# Reading a Designed Interface on a Peptidase-Like Domain, One Mutation at a Time

A tryptophan on a helix of the target is the most distinctive feature of this site: a broad, mostly nonpolar ring pair that a binder can cover. Around it lie a second tryptophan on a loop, a loop carrying two phenylalanines and a histidine, a glycine-rich loop, and a pair of neighboring asparagines. The site therefore offers greasy surfaces to bury and a few polar groups to satisfy.

The target is a Xaa-Pro dipeptidyl-peptidase-like domain-containing protein from Mucorales, and the sequence shown may be only one domain of it. The binder is a minibinder of 79 residues that meets the target through two helices. All the structures here are computed models, and every change in binding is a prediction, not a measurement.

Target sequence: MPTKRVQLESRQDQIKIEIKITDNGSYSADLTGVIIAHPYGPLGGNMQNNVVVALHKFFANRGYVTVRLNFRGCGRSEGKTSWTGMSEREDYQTVVDYLTEQYPKLSRLILCGYSYGSMIASTIRPASVSCSYLLISYPLSVMWLLATMKYSYFRAEAKKLLQDQEDCLLLFGSKDQFTGVNSYQKWFKTITSEQVDQVMIEGADHFWFHNEERLITEVDRWLERHIHSSK

Starting binder sequence: YTFSELKALLKEAYKKFLKPGKKWVKRMHEWYAAIKNGESKEVIAKAKAAADKAHVVMKKPAKHYKEIFEELQEVYNSQ

Here is the predicted structure of the unmutated complex.
Amino acid sequence: MPTKRVQLESRQDQIKIEIKITDNGSYSADLTGVIIAHPYGPLGGNMQNNVVVALHKFFANRGYVTVRLNFRGCGRSEGKTSWTGMSEREDYQTVVDYLTEQYPKLSRLILCGYSYGSMIASTIRPASVSCSYLLISYPLSVMWLLATMKYSYFRAEAKKLLQDQEDCLLLFGSKDQFTGVNSYQKWFKTITSEQVDQVMIEGADHFWFHNEERLITEVDRWLERHIHSSK
Amino acid sequence: YTFSELKALLKEAYKKFLKPGKKWVKRMHEWYAAIKNGESKEVIAKAKAAADKAHVVMKKPAKHYKEIFEELQEVYNSQ
């Protein structure tokens, strides 16, 4: 099962954005793509992150066309990390555009991100394909740093997503070091959409070391309820 | 360093990053407020210089955290 490295040109400013893509070549008429974004680059995030790699392997083994990216300024991607997250949205959208162009039969996208990557993914609205959102360890209490002058924008986009009847899994650990369980629970009480599943994994923290399979089990359960059963 | 030692180092590195990180964000907001409020070019330039200085101060503890996290990830992946 070949995973290949591809360099994409950013739709915003033409800098090179590195991706790794796995395509098993075994599709039904309905093709699903998955895009996985890593945690905050200035604090060590990149596409080799344990959560990102575990998700990539899981989705690829399920026969999805699966992509993970390095945001600008990370790994072999060019440019510098923005302090607003707005350029990183364009990096993510560049991958969306690539998949929709390369796979004309693509009928669905799962927009996935871990930590910072989930903040970015939550703002992406593909025009031509239906989508679902997988947001892991959403960085609710540290967005002041991650999005700086654009905090209100990212909060508003997440609120809109969670009210818009889009299939979404919010997955987080009860011992997350950055967003306390009380903050997640308070946030959850504001969510009224029946299409939003919230799963807290007891004892897991923000980093998921030694807990990747528990995370994957919940993702697999979500797919069976919301993606596969609704065909 | 072992996996457990790197986890402890990461926790301490985050503590050292947090205060400079908060200061940088505060200076960024002050710089943009000066622009929005139509302050003089001198006031705006001073606010920008303060934000740039706070960013430089934050970079060292951020890089330290990053290096520990990257080593932690490598140790974990090699298991």

The helical tryptophan is the target's Trp144. In the starting model, the binder's first helix covers it with Leu18, Lys22 and Val25, while Trp24, Met28 and Tyr32 reach the loop tryptophan, Trp83. Leu10 meets Phe207 and Tyr14 meets Phe178. The second helix sets Tyr65 and Lys66 against the loop around Leu43, Phe69 against Gly44 and Phe207, and Leu72 against Phe209. Near its end, Gln73 and Tyr76 add hydrogen bonds: Gln73 to the backbone of Asn50, Tyr76 to Glu212 and to the backbone of His210.

Each variant below is compared with the current lead, the best design so far.

## F69L

This mutation on the binder's second helix leaves predicted binding unchanged, so the starting design remains the current lead. Phe69 lies against the target's Gly44 and Phe207, and Leu69 touches the same two residues. The likely reason is that both side chains are nonpolar and large enough to cover this patch, so the aromatic ring itself seems to add little here.

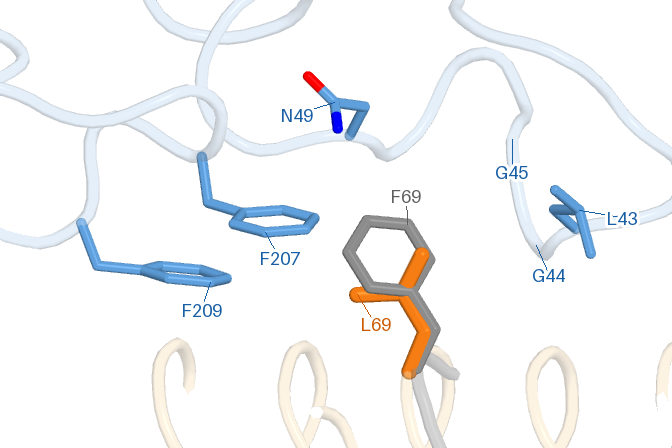
F69L, with the old side chain in gray, the new one in orange and the target's residues, including Gly44 and Phe207, in blue. These views use one predicted model apiece and draw its polar contacts as dashes; the discussion ignores those that don't recur across predictions.

## Y14Q + M28E

Made together on the first helix, these two mutations improve predicted binding, and the double variant becomes the current lead. Tyr14 rests on the target's Phe178; Gln14 keeps that contact and adds a side-chain hydrogen bond to the backbone of Gln177. Met28 touches Trp83, whereas Glu28 sits against Met149 instead. Nearby, the unchanged Val25 picks up a contact with Thr148.

The new hydrogen bond may contribute, but the two mutations arrive as a pair, so the gain cannot be assigned to either one.

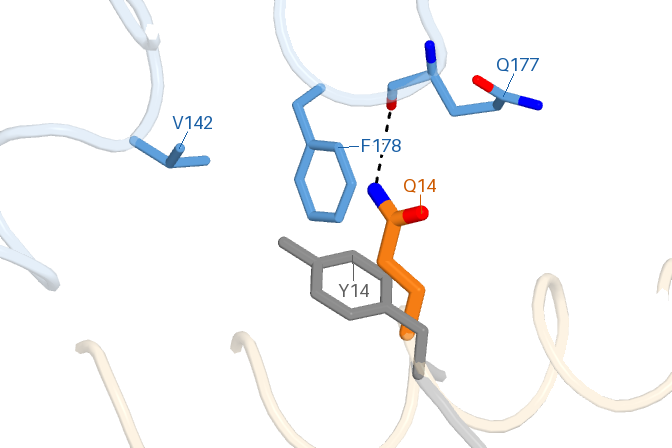
Y14Q, from the double variant Y14Q + M28E, beside the target's Val142, Gln177 and Phe178.

## L10I

Predicted affinity is lower with this mutation, and the double variant stays in the lead. Leu10, on the first helix, presses against the target's Phe207. Ile10 keeps only a marginal contact with that ring, and two contacts farther along the helix disappear as well: Val25 with Thr148 and Glu28 with Met149.

Isoleucine is as nonpolar as leucine and the same size, so greasiness alone is not enough. The difference probably lies in shape, since isoleucine branches closer to the backbone.

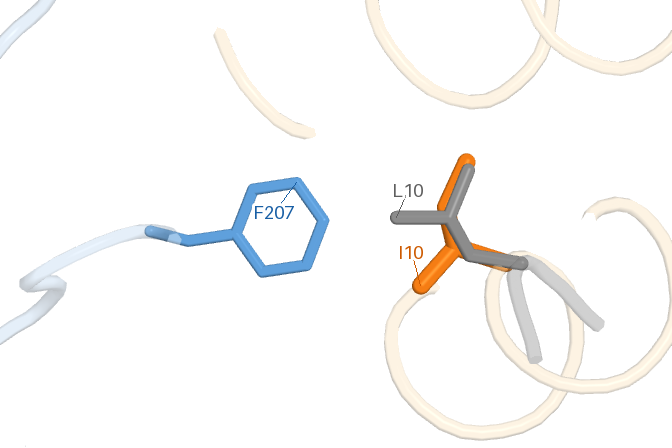
L10I beside the target's Phe207.

## Q73Y

This mutation is computed to be strongly unfavorable, and the lead does not change. In the lead, Gln73 on the second helix lies against the target's Asn50 and hydrogen-bonds to its backbone. With Tyr73, the prediction no longer settles on a reliable placement of the binder, so there are no new contacts to interpret. A plausible reason is bulk: tyrosine's ring is much larger than glutamine's side chain and may not fit beside the asparagines.

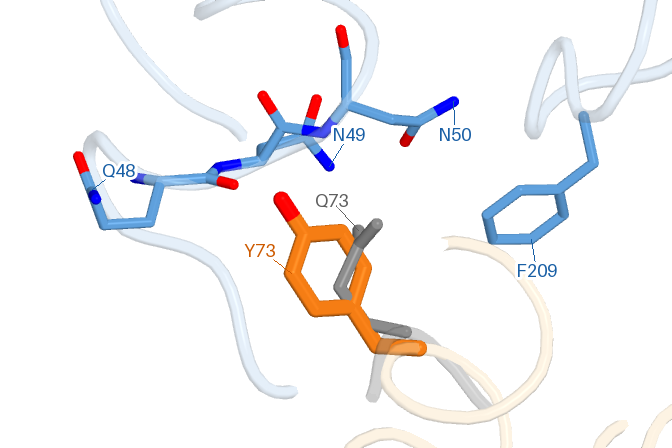
Q73Y laid onto the earlier design's pose, near the target's Gln48, Asn49, Asn50 and Phe209.

## L10G

Predicted binding is sharply reduced, and the current lead is kept. Position 10 is again the one facing Phe207, but glycine has no side chain with which to cover the ring. The model also loses any trustworthy docking arrangement. Taken with L10I, this suggests that the position needs a nonpolar side chain of the right shape, and that removing it altogether costs more than reshaping it.

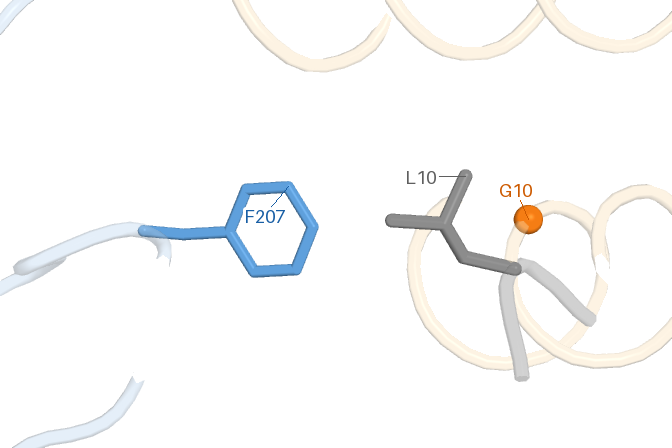
L10G beside the target's Phe207.

## G21V

Here too the predicted loss is large, and the lead stands. Gly21 sits on the first helix, only grazing the target's Trp144 and Leu145. Val21 makes fuller contact with both, and on the second helix Gln73 gains a hydrogen bond to Asn49 while Asn77 gains one to the backbone of Gln48. Against that, Val25 loses Thr148 and Glu28 loses Met149.

The contacts do not explain so large a drop. This is a useful caution: a variant can touch more of the target and still be predicted to bind much worse.

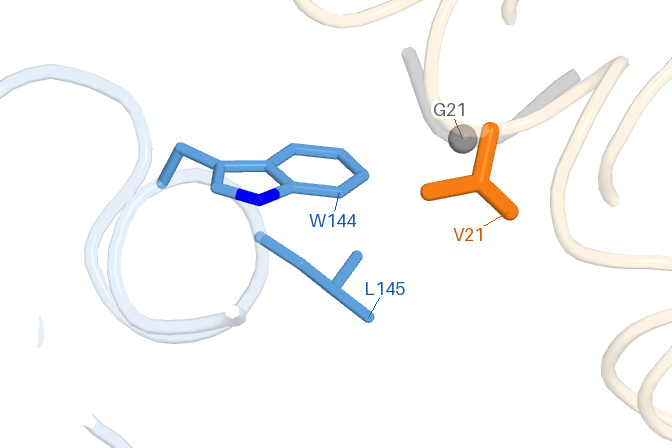
G21V beside the target's Trp144 and Leu145.

## K66V

This mutation is predicted to be very harmful, so the current lead carries on. Lys66, on the second helix, lies along the target's Pro42, Leu43 and Gly44. Val66 leaves the model without a dependable pose, and its own contacts cannot be read. Valine is shorter and uncharged, so it probably cannot replace lysine's long reach across this loop, though the variant does not show whether length or charge matters more.

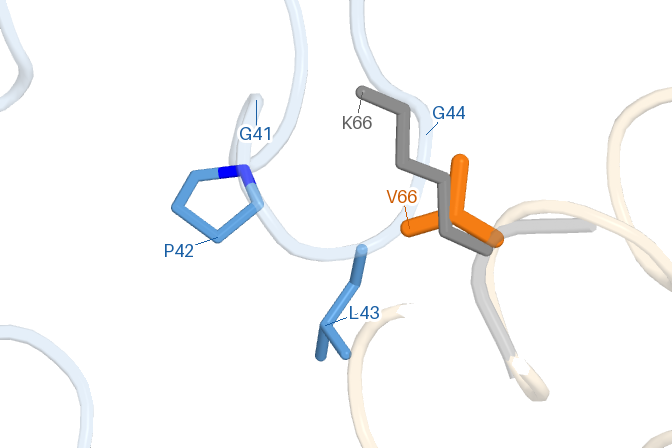
K66V laid onto the earlier design's pose, near the target's Gly41, Pro42, Leu43 and Gly44.

## Y65F

The mutation removes a single hydroxyl group, yet predicted affinity is far lower and the lead is unchanged. Tyr65 sits against the target's Leu43, a contact that phenylalanine might be expected to keep. Instead, the binder's placement becomes uncertain. No hydrogen bond from Tyr65 to the target is seen in the lead, so the contacts offer no explanation. The hydroxyl appears to matter, but how is left open.

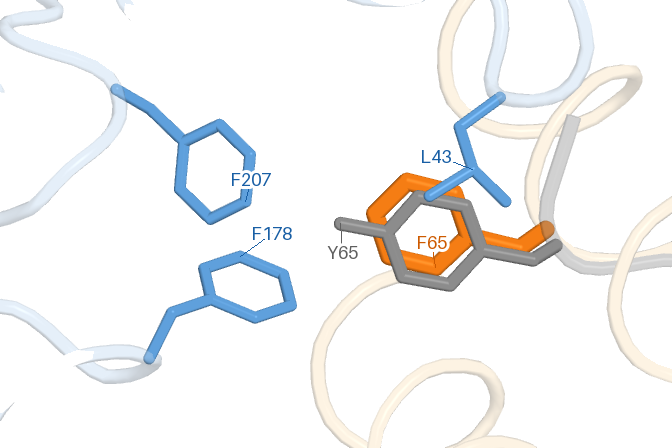
Y65F near the target's Leu43, Phe178 and Phe207.

## F69Y

Predicted binding is improved, and this variant becomes the current lead, now carrying Y14Q, M28E and F69Y. Tyr69 keeps the contacts of Phe69 with the target's Gly44 and Phe207 and adds a hydrogen bond to Asn49. One turn along the same helix, Gln73 gains a hydrogen bond to Asn50 and a contact with Phe209.

Leucine at this position changed nothing, so the benefit probably comes from the hydroxyl, which lets a largely nonpolar side chain also satisfy a polar neighbor.

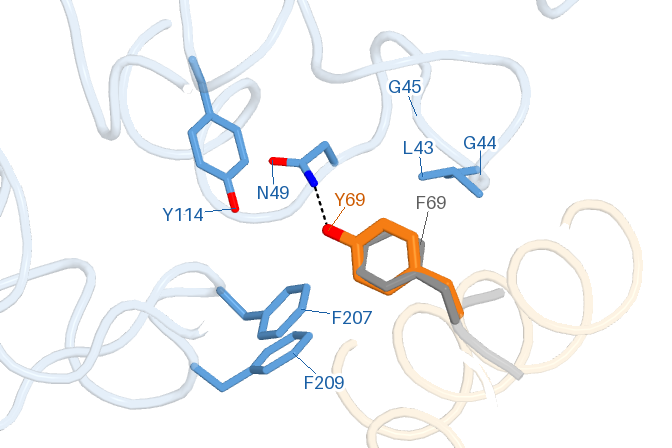
F69Y near the target's Gly44, Asn49, Phe207 and neighboring residues.

## F17L

This mutation is predicted to be harmless: binding is about the same, and the current lead is retained. Phe17, on the first helix, touches the target's Leu43 and Leu145. Leu17 keeps Leu43 but gives up Leu145. Leucine is smaller yet still nonpolar, which may be enough here, and the lost contact seems to carry little weight.

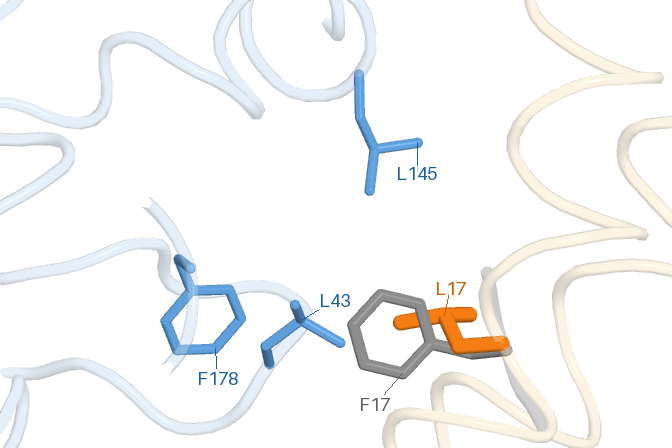
F17L near the target's Leu43, Leu145 and Phe178.

## Q14F

Position 14 changes a second time, and the mutation is computed to be favorable, so the variant takes over as the current lead. Gln14 gives way to Phe14, losing the hydrogen bond to the backbone of Gln177 but still lying against Phe178. Elsewhere, Met58 comes into contact with Trp83, and Gln73 with Asn49.

A nonpolar aromatic side chain probably suits Phe178 better than a polar one, even at the price of a hydrogen bond. The original Tyr14 is never compared directly with Phe14.

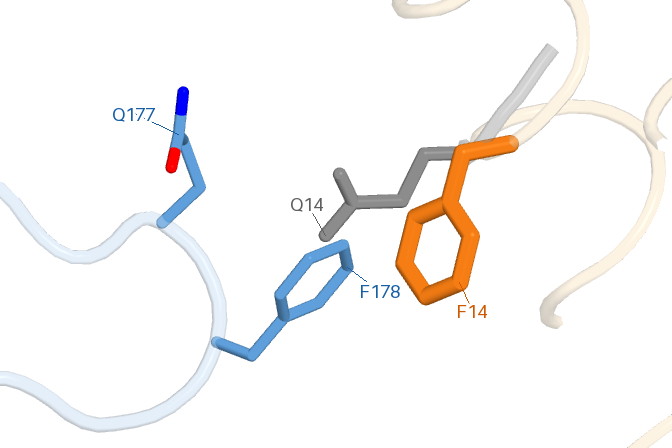
Q14F beside the target's Gln177 and Phe178.

## Q73M

Predicted binding is unchanged, and the lead keeps its glutamine. Gln73 touches the target's Asn49, Asn50 and Phe209, and hydrogen-bonds to both the side chain and the backbone of Asn50. Met73 holds the three contacts but loses both hydrogen bonds. Val25 regains Thr148, while Lys66 drops Pro42.

Methionine is similar in length to glutamine, so a slim, extended side chain may matter more here than the hydrogen bonds do. That also fits the poor result predicted for the bulkier tyrosine.

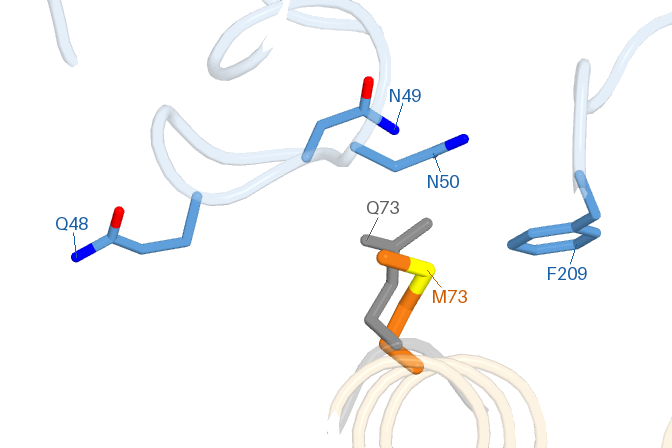
Q73M near the target's Gln48, Asn49, Asn50 and Phe209.

## H29K

With this mutation on the first helix, predicted affinity is higher, and the variant becomes the current lead. His29 touches the target's Thr148 and Met149 and hydrogen-bonds to the backbone of Thr148. Lys29 retains only Met149, while the neighboring Val25 gains Thr148.

On balance, the residue itself gives up more contacts than it gains, so the contacts do not clearly account for the improvement. Lysine's longer, charged side chain is evidently tolerated beside Met149, but why it is preferred remains uncertain.

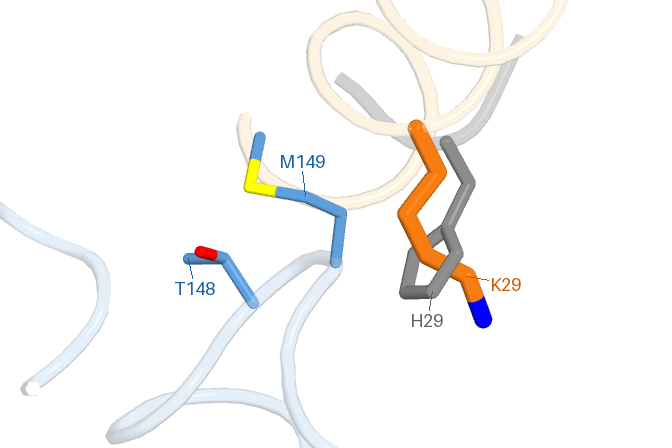
H29K beside the target's Thr148 and Met149.

## L72Y

Predicted binding falls steeply, and the current lead is unaffected. Leu72, on the second helix, rests against the target's Phe209. With Tyr72, the model finds no convincing placement for the binder. Tyrosine is larger and carries a polar hydroxyl, so it probably does not fit where a compact, nonpolar leucine does.

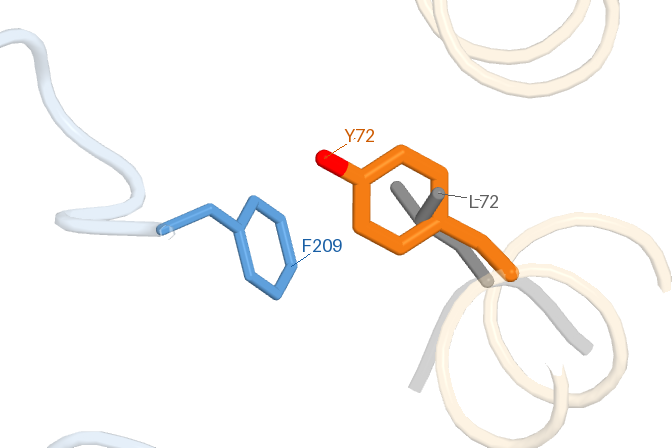
L72Y laid onto the earlier design's pose, beside the target's Phe209.

## L72N

This mutation is also predicted to be very harmful, and the lead holds. Asn72 makes no lasting contact with the target, and the whole binder settles in a different pose. Asparagine is closer to leucine in size but polar, so it is likely a poor partner for Phe209. Together, the two variants suggest that this position needs to be both compact and nonpolar.

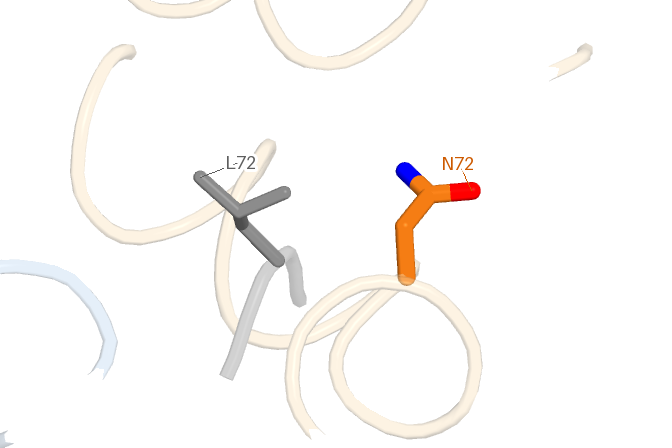
L72N with the old binder laid onto the new pose, where no target residue is close enough to be drawn.

## The best design

The overall best is the H29K variant, which differs from the starting design by Y14F + M28E + H29K + F69Y. Its predicted binding is much improved over the start, and its modelled interface is a confident one.

Final binder sequence: YTFSELKALLKEAFKKFLKPGKKWVKREKEWYAAIKNGESKEVIAKAKAAADKAHVVMKKPAKHYKEIYEELQEVYNSQ

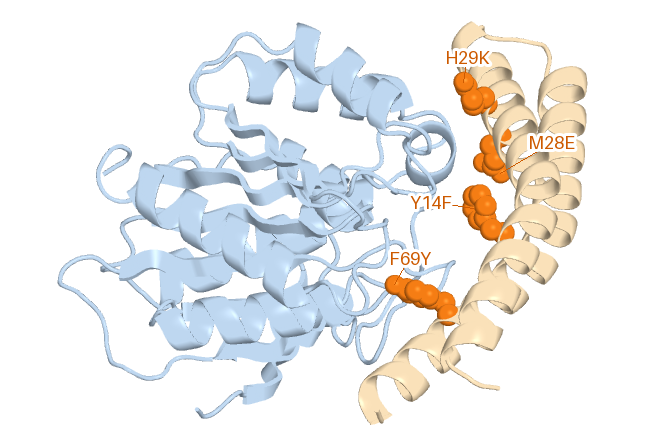
The whole final complex, with the target in pale blue, the binder in pale orange and the side chains that differ from the start as orange spheres.

## What this target wants from a binder

The predictions favor a binder that covers the target's aromatic residues with well-shaped nonpolar side chains and places polar groups only where the target can answer them. On the first helix, position 10 wants leucine against Phe207; isoleucine is worse and glycine much worse. Position 14 favors phenylalanine over glutamine against Phe178. Position 17 accepts phenylalanine or leucine, position 21 should stay glycine rather than valine, and lysine is preferred to histidine at position 29. Glutamate at position 28 belongs to the best design, but its own effect was never separated from that of Y14Q.

On the second helix, Tyr65 and Lys66 are best kept beside the loop around Leu43, since neither Y65F nor K66V is tolerated in the predictions. Position 69 can be phenylalanine or leucine, but tyrosine is better, probably because it also reaches Asn49. Position 72 needs leucine against Phe209, not tyrosine or asparagine. Position 73 accepts glutamine or methionine but not tyrosine. Leu18, Lys22 and Val25 over Trp144, and Tyr76 with its hydrogen bonds to Glu212 and the backbone of His210, persist from the first model to the last, but they were never varied, so their importance is only presumed.

What the predictions warn against is bulk beside the asparagines, polarity or excess size against Phe209, and the loss of a side chain facing Phe207. They also advise against judging a mutation by its contacts alone: G21V gains contacts and is predicted to fare far worse, while H29K gives some up and is predicted to improve.